The target is the cAMP-binding domain of CRP or a regulatory subunit of cAMP-dependent protein kinases, from Eubacteriales.

Target sequence: MFKELENSELFKGFDSEQIHNMLKKINYKIEEFSKGEVIAMEGENVESLGIVLSGEINVNKMYENGKQFQVKKIVCGDLIGHGFVFSDINYYSSTLISNDYSKILFISNENIIDLCMGNRKFLSNFVRLLSNQVIYLSERLKFISCGTIRQKIINYLLTEYKKQKTLKIKIFVTRKKMAEIFGVTRPALSNEMIRMKKEGLIKYKEDIIEIIDIYKLEEELEK

Starting binder sequence: GVAELIAEYEPYMTEQERFVAYAVQRWLDQRLAAGGPEAEKAERQALFVVRELARMGRERRDRQ

Predicted structure:
Amino acid sequence: MFKELENSELFKGFDSEQIHNMLKKINYKIEEFSKGEVIAMEGENVESLGIVLSGEINVNKMYENGKQFQVKKIVCGDLIGHGFVFSDINYYSSTLISNDYSKILFISNENIIDLCMGNRKFLSNFVRLLSNQVIYLSERLKFISCGTIRQKIINYLLTEYKKQKTLKIKIFVTRKKMAEIFGVTRPALSNEMIRMKKEGLIKYKEDIIEIIDIYKLEEELEK
Amino acid sequence: GVAELIAEYEPYMTEQERFVAYAVQRWLDQRLAAGGPEAEKAERQALFVVRELARMGRERRDRQ
């Protein structure tokens, strides 16, 4: 248990002995689930934060328009309910089903507060976790709000430009993964990149995409 | 209900969708056995999920 928790975001920087001593002071539950068992139903209240100790859990997401059913897998060290446990709208947004024999540590919102009050580093970890989620969602919103494949490519490149501080953007993912992130097909991504190259907006080779004229690229977002 | 929706649309569901549907049905059956006001809440929750799976299955059926 404690080794798995050392690598979680919540207990980052604590060793197993420290974690053991922290958990002795609160009430927690370790729950076990067989394959096919529902861990949490969409719409149930989120009263506890979960940490996966072992096994594999499917997060089953359905989009409102009914066009897509997605399964995200979460494993040892991953969290359940951490974005909702203190929210005014505190219910599961997805149905969680165990895909294998799984063990999950559950800590109630009250006990999470007690841990935060008793340990500044734990509080810092929790705040950092939520802060990083806000940034992640903000970045995701930029991609979702883009209407065209061209706009999605441009937003991606400008975001990386700010992070890498260079016009020669190193791409750490494959074109397949890039297309998945954008929600488009690989041929659609490739065709648009070819068009942008022909128009003098970008150059690219292998894992480098170079922005030729950043002002011109920014103007394309407004079209 | 849940059982009827699953019976009608499971031939048009993917294997993963059927896995979810059956898991939700078992979850509901456990709560119905316990009874009370929580059983009615559980039924609405399970219906919400299964209706979405059925909608996707119906869409596939209609495209054939």

Nobody has measured binding here: the structures and the outcomes below all come from a structure prediction model.

If Q45L and F48R went into the binder, would the complex with the target be more or less stable? The starting design is the parent, and both positions are on the binder's helix 3.

Result: Less stable, by prediction. In the parent, Q45 lightly touches the target's M41, E42, G43 and E44, while F48 packs against E42. The mutant has no pose reliable enough to show what L45 and R48 do instead. One possible reason is that greasy L45 suits this polar, acidic edge poorly, but the edits came as a pair. The parent stays.

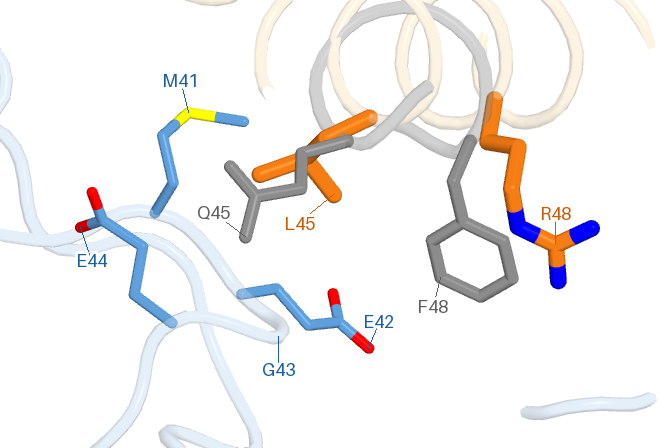
Q45L and F48R laid onto the parent's pose, near target residues M41, E42, G43 and E44, with old side chains gray, new ones orange and the target's residues blue. Dashes in these pictures mark polar contacts in a single prediction; the text goes by what most predictions agree on, which may be fewer bonds.

True or false: F48R together with R55A, both on helix 3, would boost the binder's affinity for the target.

Result: True, predicted affinity goes up. F48 gives up its packing on the target's E42, and R48 settles into no steady contact. R55 had no steady contact, and neither does A55. The listed contacts therefore don't explain the gain. A positive charge near E42 and E64 may help at longer range, though that is only an inference. This mutant becomes the parent, carrying R48 and A55.

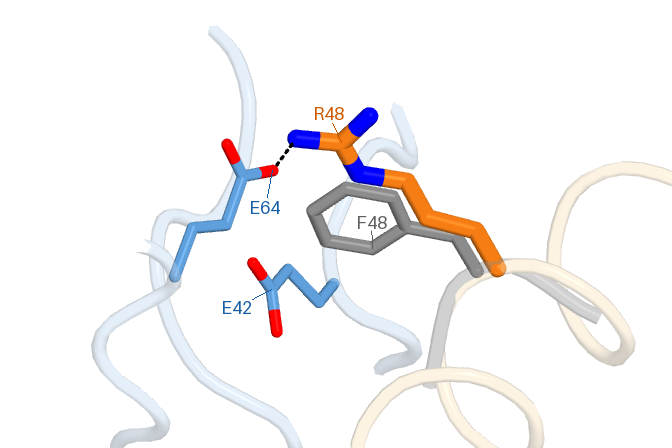
F48R near target residues E42 and E64.

Would you kindly say whether the V20I and A23R mutant looks like a gain or a loss for binding? Both residues are on helix 2, where V20 packs on the target's N60, F69 and I97, and A23 packs on I97.

Result: Seemingly a loss, and a large one in the model's estimate. No dependable pose comes back, so the new contacts can't be read. R23 is the likelier culprit, since it puts a long, charged side chain where a tiny one sat against greasy I97. V20I is a much milder change, but the pair doesn't separate them. The parent is unchanged.

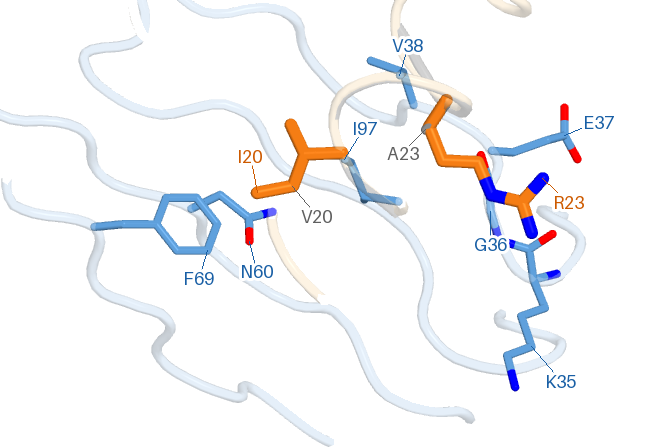
V20I and A23R laid onto the parent's pose, near target residues G36, V38, N60, F69 and I97.

Does putting in R26M on helix 2 and Q45N on helix 3 reduce binding to the target?

Result: Yes, predicted binding drops sharply. In the parent, the side chain of R26 hydrogen-bonds to the backbone of the target's G36, and Q45 brushes M41, E42, G43 and E44. The mutant's pose is too uncertain to read. M26 has no charge or polar group with which to replace R26's hydrogen bond, which may account for part of the loss. The share due to N45 is unknown. Neither edit is kept.

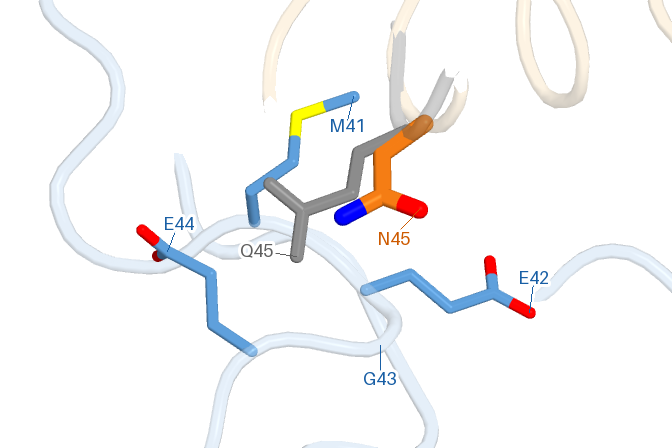
Q45N laid onto the parent's pose, near target residues M41, E42, G43 and E44.

Do Q16E on helix 2 and E52K on helix 3 make this binder a better binder?

Result: Yes, a better one, the model predicts. E52 packs on the target's M62 and E64, with its negative charge close to that of E64. K52 keeps the packing on M62 and forms salt bridges with E42 and E64, so a repulsion probably becomes an attraction. At the other site, Q16 packs on F69, while E16 only grazes F69 and V71. The charge swap is the likelier source of the gain, though the edits weren't tested apart. Both carry forward in the new parent.

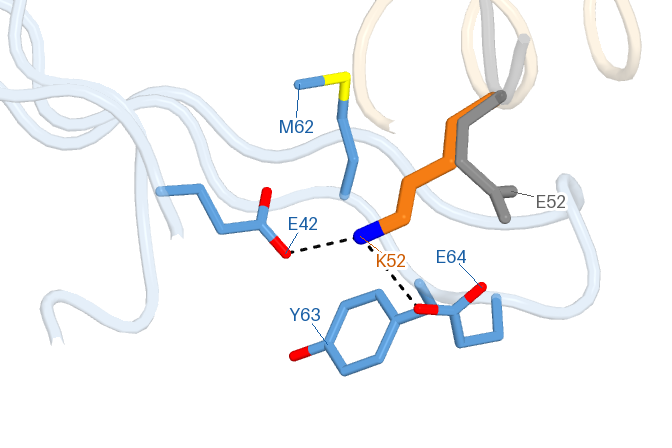
E52K near target residues E42, M62, Y63 and E64.

Where does the mutant with R26W on helix 2 and K52R on helix 3 stand relative to the parent in terms of binding the target?

Result: Far behind the parent, as predicted. The parent's R26 bonds to the backbone of the target's G36, and its K52 bridges E42 and E64 while packing on M62. No trustworthy pose shows what W26 and R52 do. K52R keeps the positive charge, so the bulky, uncharged W26 is the more probable problem, but this pair can't prove it. The parent stands.

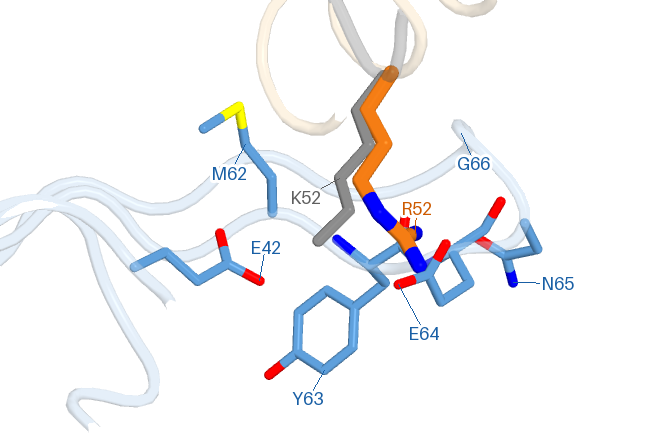
K52R laid onto the parent's pose, near target residues E42, M62 and E64.

If K52R came in beside L53Q, its neighbor on helix 3, would the complex be more or less stable?

Result: Much less stable, by prediction. R52 still packs on the target's M62 and still bridges E42, but loses the bridge to E64. L53 packs on M62, whereas Q53 only skims M62 and F69. The binder's V49 also stops packing on M62. Polar Q53 is probably a poor match for this greasy patch, although R52 may contribute. The parent is kept.

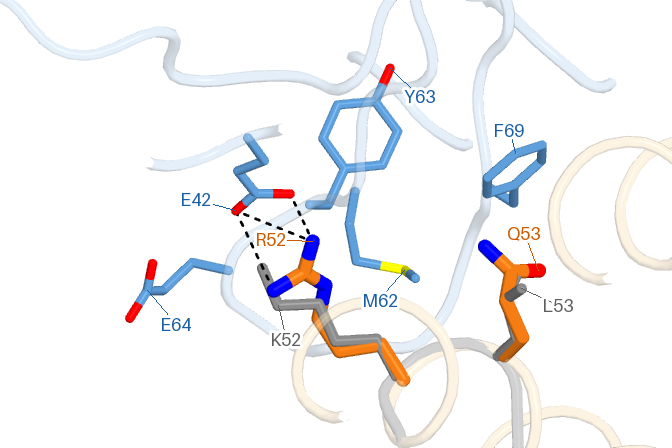
K52R and L53Q near target residues E42, M62, E64 and F69.

True or false: K52R with M56Y, one helix 3 turn further along, would boost affinity for the target.

Result: False; predicted affinity stays about level. R52 again holds E42 but not E64, and its side chain now hydrogen-bonds to the backbone of M62. M56 packs on the target's M62 and F69. Y56 packs on K67, Q68 and F69, and bonds to the backbone of Y63 and Q68. New contacts may simply offset lost ones. This also shows that R52 need not be ruinous, at least beside Y56. A tie changes nothing, so K52 and M56 remain.

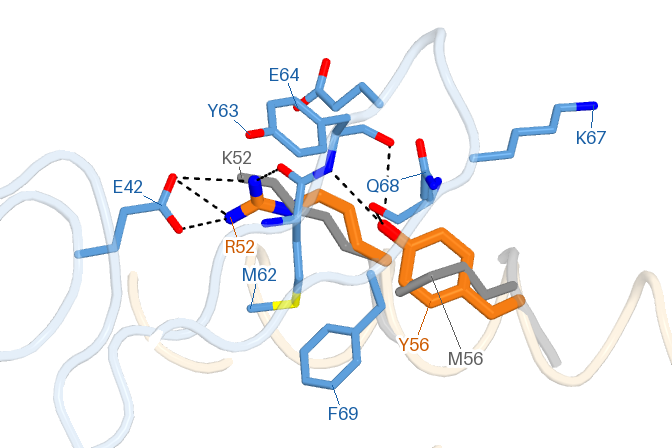
K52R and M56Y near target residues E42, M62, Y63, Q68 and F69.

In your view, is the mutant with A23G on helix 2 and E59L on helix 3 a gain or a loss for binding?

Result: Seemingly neither; the prediction is a wash. A23 packs on the target's I97, while the smaller G23 only grazes G36 and V38. Toward the end of helix 3, E59 lightly touches G66, and L59 packs on it. A little contact lost at one site and a little gained at the other could cancel out. The parent keeps A23 and E59.

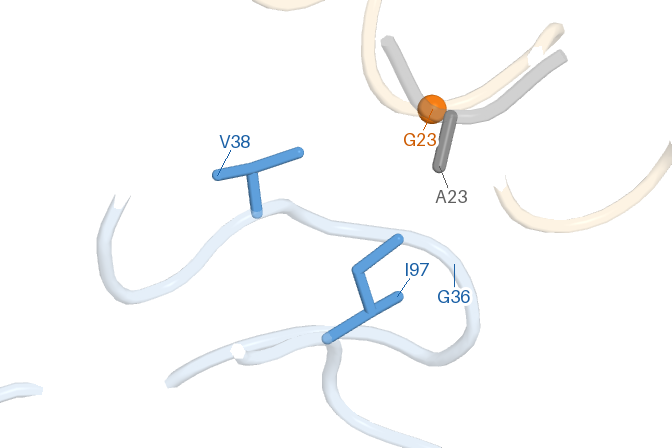
A23G near target residues G36, V38 and I97.

Does combining E17D on helix 2 with E59P on helix 3 reduce binding to the target?

Result: Yes, by a large predicted margin. E17 packs on the target's F69, but D17, with the same charge on a shorter side chain, barely reaches it. V20 stops packing on F69 too. P59 loses the slight touch on G66. The shorter reach of D17 fits the weaker hold on F69, but P59 may share the blame. Both edits are dropped.

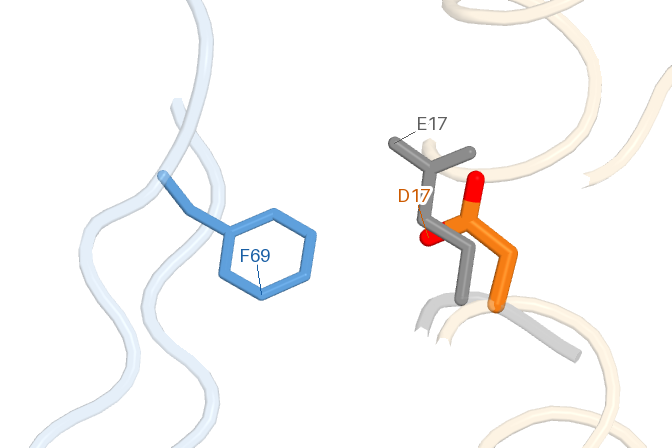
E17D near target residue F69.

Do V20K on helix 2 and Q45N on helix 3 make a better binder?

Result: No, a far worse one, the model predicts. V20 sits against the target's N60, F69 and I97, and Q45 lightly touches the loop from M41 to E44. The mutant's pose is too doubtful to give new contacts. Placing a charged lysine against F69 and I97 is a plausible cause. N45 can't be cleared, since it was also present in an earlier large loss. The parent holds.

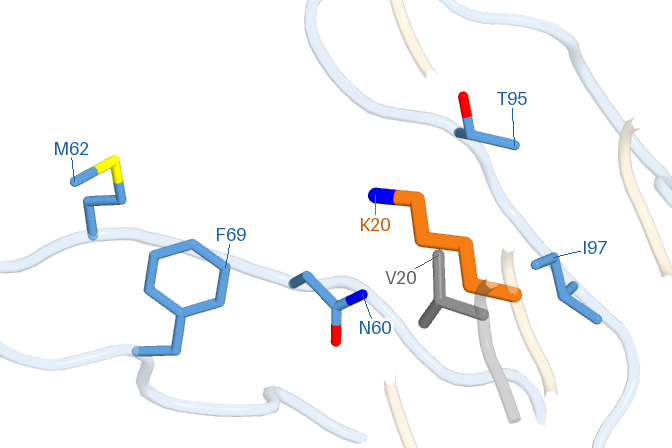
V20K near target residues N60, F69 and I97.

How does the mutant with Q30R, near the end of helix 2, and M56L, on helix 3, stand against the parent in binding the target?

Result: Ahead of the parent, by prediction. Q30 has no steady contact, whereas R30 forms a salt bridge with the target's E37. M56 packs on M62 and F69; L56 packs on G66 and K67 instead, and the binder's L53 now packs on F69 as well. The new pairing of opposite charges probably helps, but the contribution of L56 isn't isolated. Both edits join the parent.

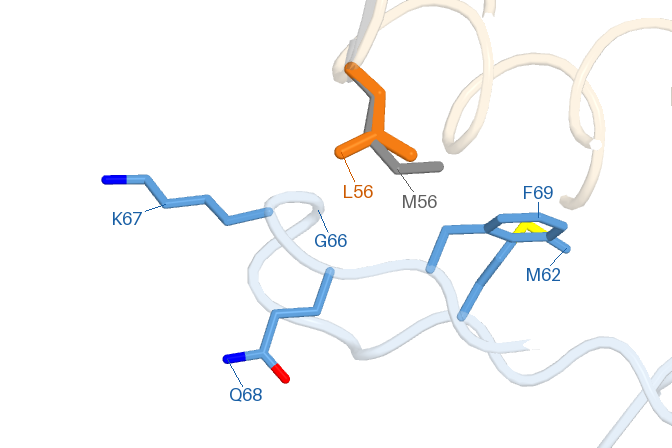
M56L near target residues M62, G66, K67 and F69.

If E17I and R31Y went into helix 2, would the complex be more or less stable?

Result: Much less stable, the model predicts. I17 still packs on the target's F69, just as E17 does. R31 has only a faint touch on E44, which Y31 loses, and V49 over on helix 3 no longer packs on M62. These are small changes for so large a drop, so the contacts don't fully explain it. The parent is unchanged.

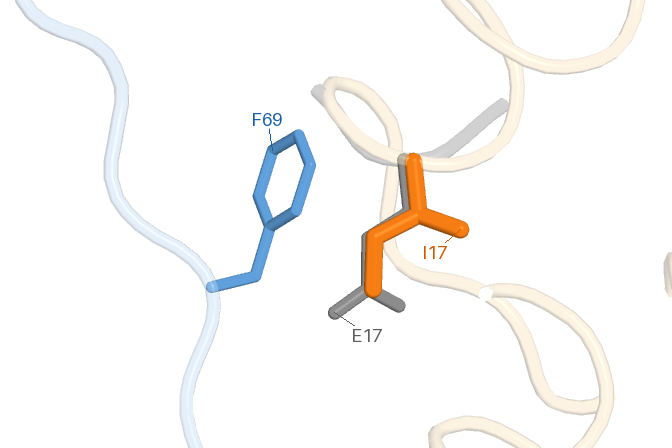
E17I near target residue F69.

True or false: E16V and V20Q, both on helix 2, would boost the binder's affinity.

Result: False; predicted affinity falls a long way. V20 packs on the target's N60, F69 and I97. Q20 gains a hydrogen bond to N60 but gives up F69. V16 grazes only V71, where E16 grazes F69 too. On helix 3, L56 gains packing on M62, while V49 loses it and K52 loses its bridge to E64. A polar side chain at 20 probably costs more greasy contact than its new bond repays, though V16 may matter as well. E16 and V20 stay.

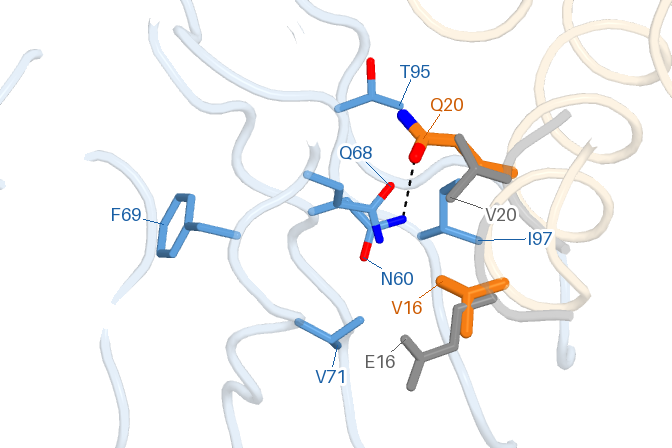
E16V and V20Q near target residues N60, F69, V71 and I97.

Is the K52H and L56N mutant, with both edits on helix 3, a gain or a loss for binding, would you say?

Result: Seemingly a loss, on the model's estimate. K52 bridges the target's E42 and E64; H52 packs on M62 and G66 but makes neither bridge. L56 packs on G66 and K67, while N56 merely brushes G66 and F69. The missing salt bridges are a likely cause, with the smaller, polar N56 a possible second. The parent remains.

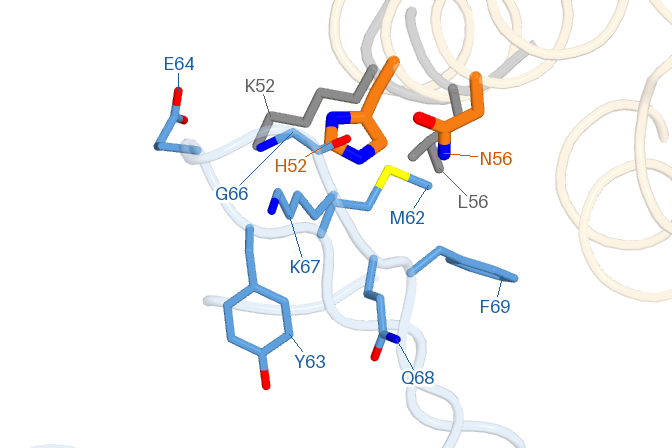
K52H and L56N near target residues M62, E64, G66, K67 and F69.

Does trimming helix 2 with F19A and R26A reduce binding to the target?

Result: Yes, predicted binding goes down. F19 packs on the target's K35, G36 and I97, and R26 bonds to the backbone of G36. Neither alanine makes a steady contact, and R30 loses its salt bridge with E37. Alanine is too small to replace the bulk of F19 or the polar reach of R26, so both may contribute. Neither edit is adopted.

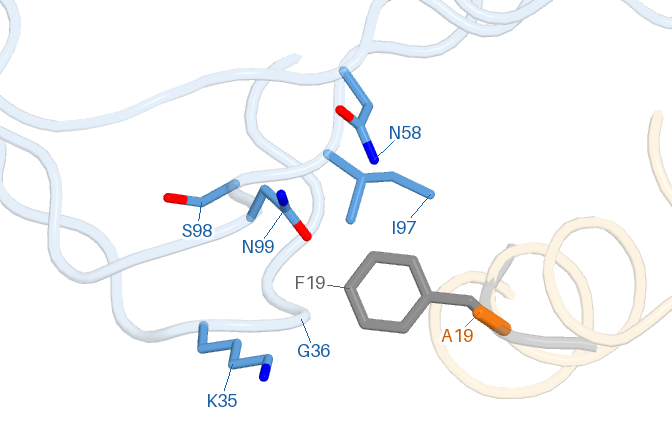
F19A near target residues K35, G36 and I97.

Do V24I on helix 2 and K52M on helix 3 make a better binder?

Result: No, a worse one in the prediction. I24 packs on the target's M41 just as V24 does. M52 keeps the packing on M62 but has no charge, so the bridges to E42 and E64 disappear. That loss is the more likely reason, though V24I wasn't tried alone. The parent stays.

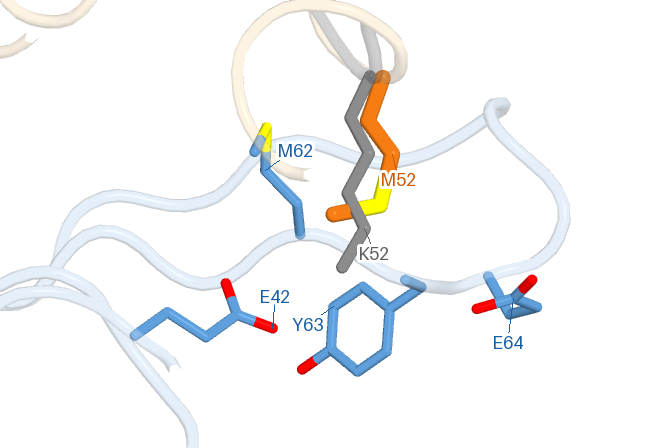
K52M near target residues E42, M62 and E64.

Where would A23P on helix 2 and V49A on helix 3 place the mutant relative to the parent?

Result: Far behind the parent, by prediction. P23 packs on the target's I97, as A23 does, and on G36 as well. V49 packs on M41 and M62, but the smaller A49 only grazes M41 and T95. R30's bridge to E37 is lost too. The reduced bulk at 49 may explain some of the drop; the contacts at 23 do not. Both edits are left out.

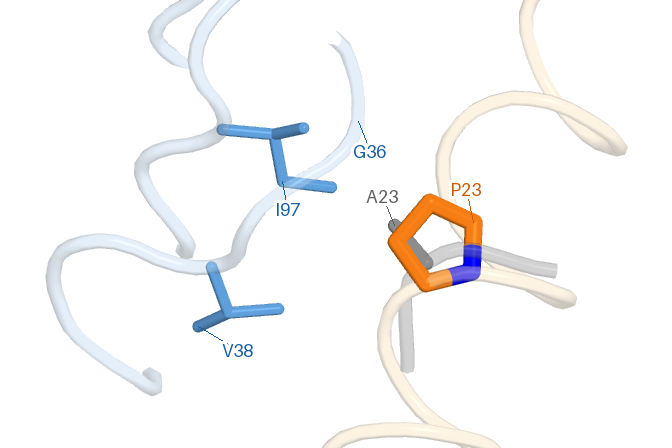
A23P near target residues G36, V38 and I97.

The best design overall is therefore the parent set by Q30R and M56L. It differs from the start by Q16E, Q30R, F48R, E52K, R55A and M56L, and is predicted to bind far better.

Final binder sequence: GVAELIAEYEPYMTEEERFVAYAVQRWLDRRLAAGGPEAEKAERQALRVVRKLAALGRERRDRQ

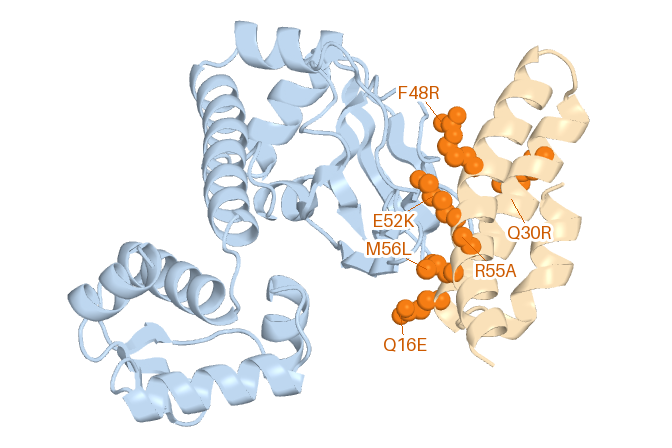
The whole final complex, with the target pale blue, the binder pale orange and the side chains that differ from the start shown as orange spheres.

What does this target want from a binder? The predictions favor two helices that share a greasy patch and reach out to charges at its edges. On helix 2, V20 should stay greasy and uncharged against the target's F69 and I97: K and Q there both came with large losses, as did I, though beside A23R. Position 23 wants something small, since G was tolerated and R was not, while P remains unclear. F19 supplies bulk near G36 and I97, and R26 a bond to the backbone of G36; M, W and A at 26 all accompanied losses. E17 is best left alone, even if the contacts only partly say why.

On helix 3, V49 and L53 favor greasy side chains over M62. Position 52 wants a positive charge facing E42 and E64: K does this best, R can pass, and E, H and M look weaker. R30 makes a similar pairing with E37. Position 56 is more flexible, accepting M, L or Y, but N looks poor. Q45 is also safest unchanged.

Avoid negative charge beside E64, and polar or charged side chains against the greasy patch. Because edits came in pairs, most of these lessons are leanings, not proofs.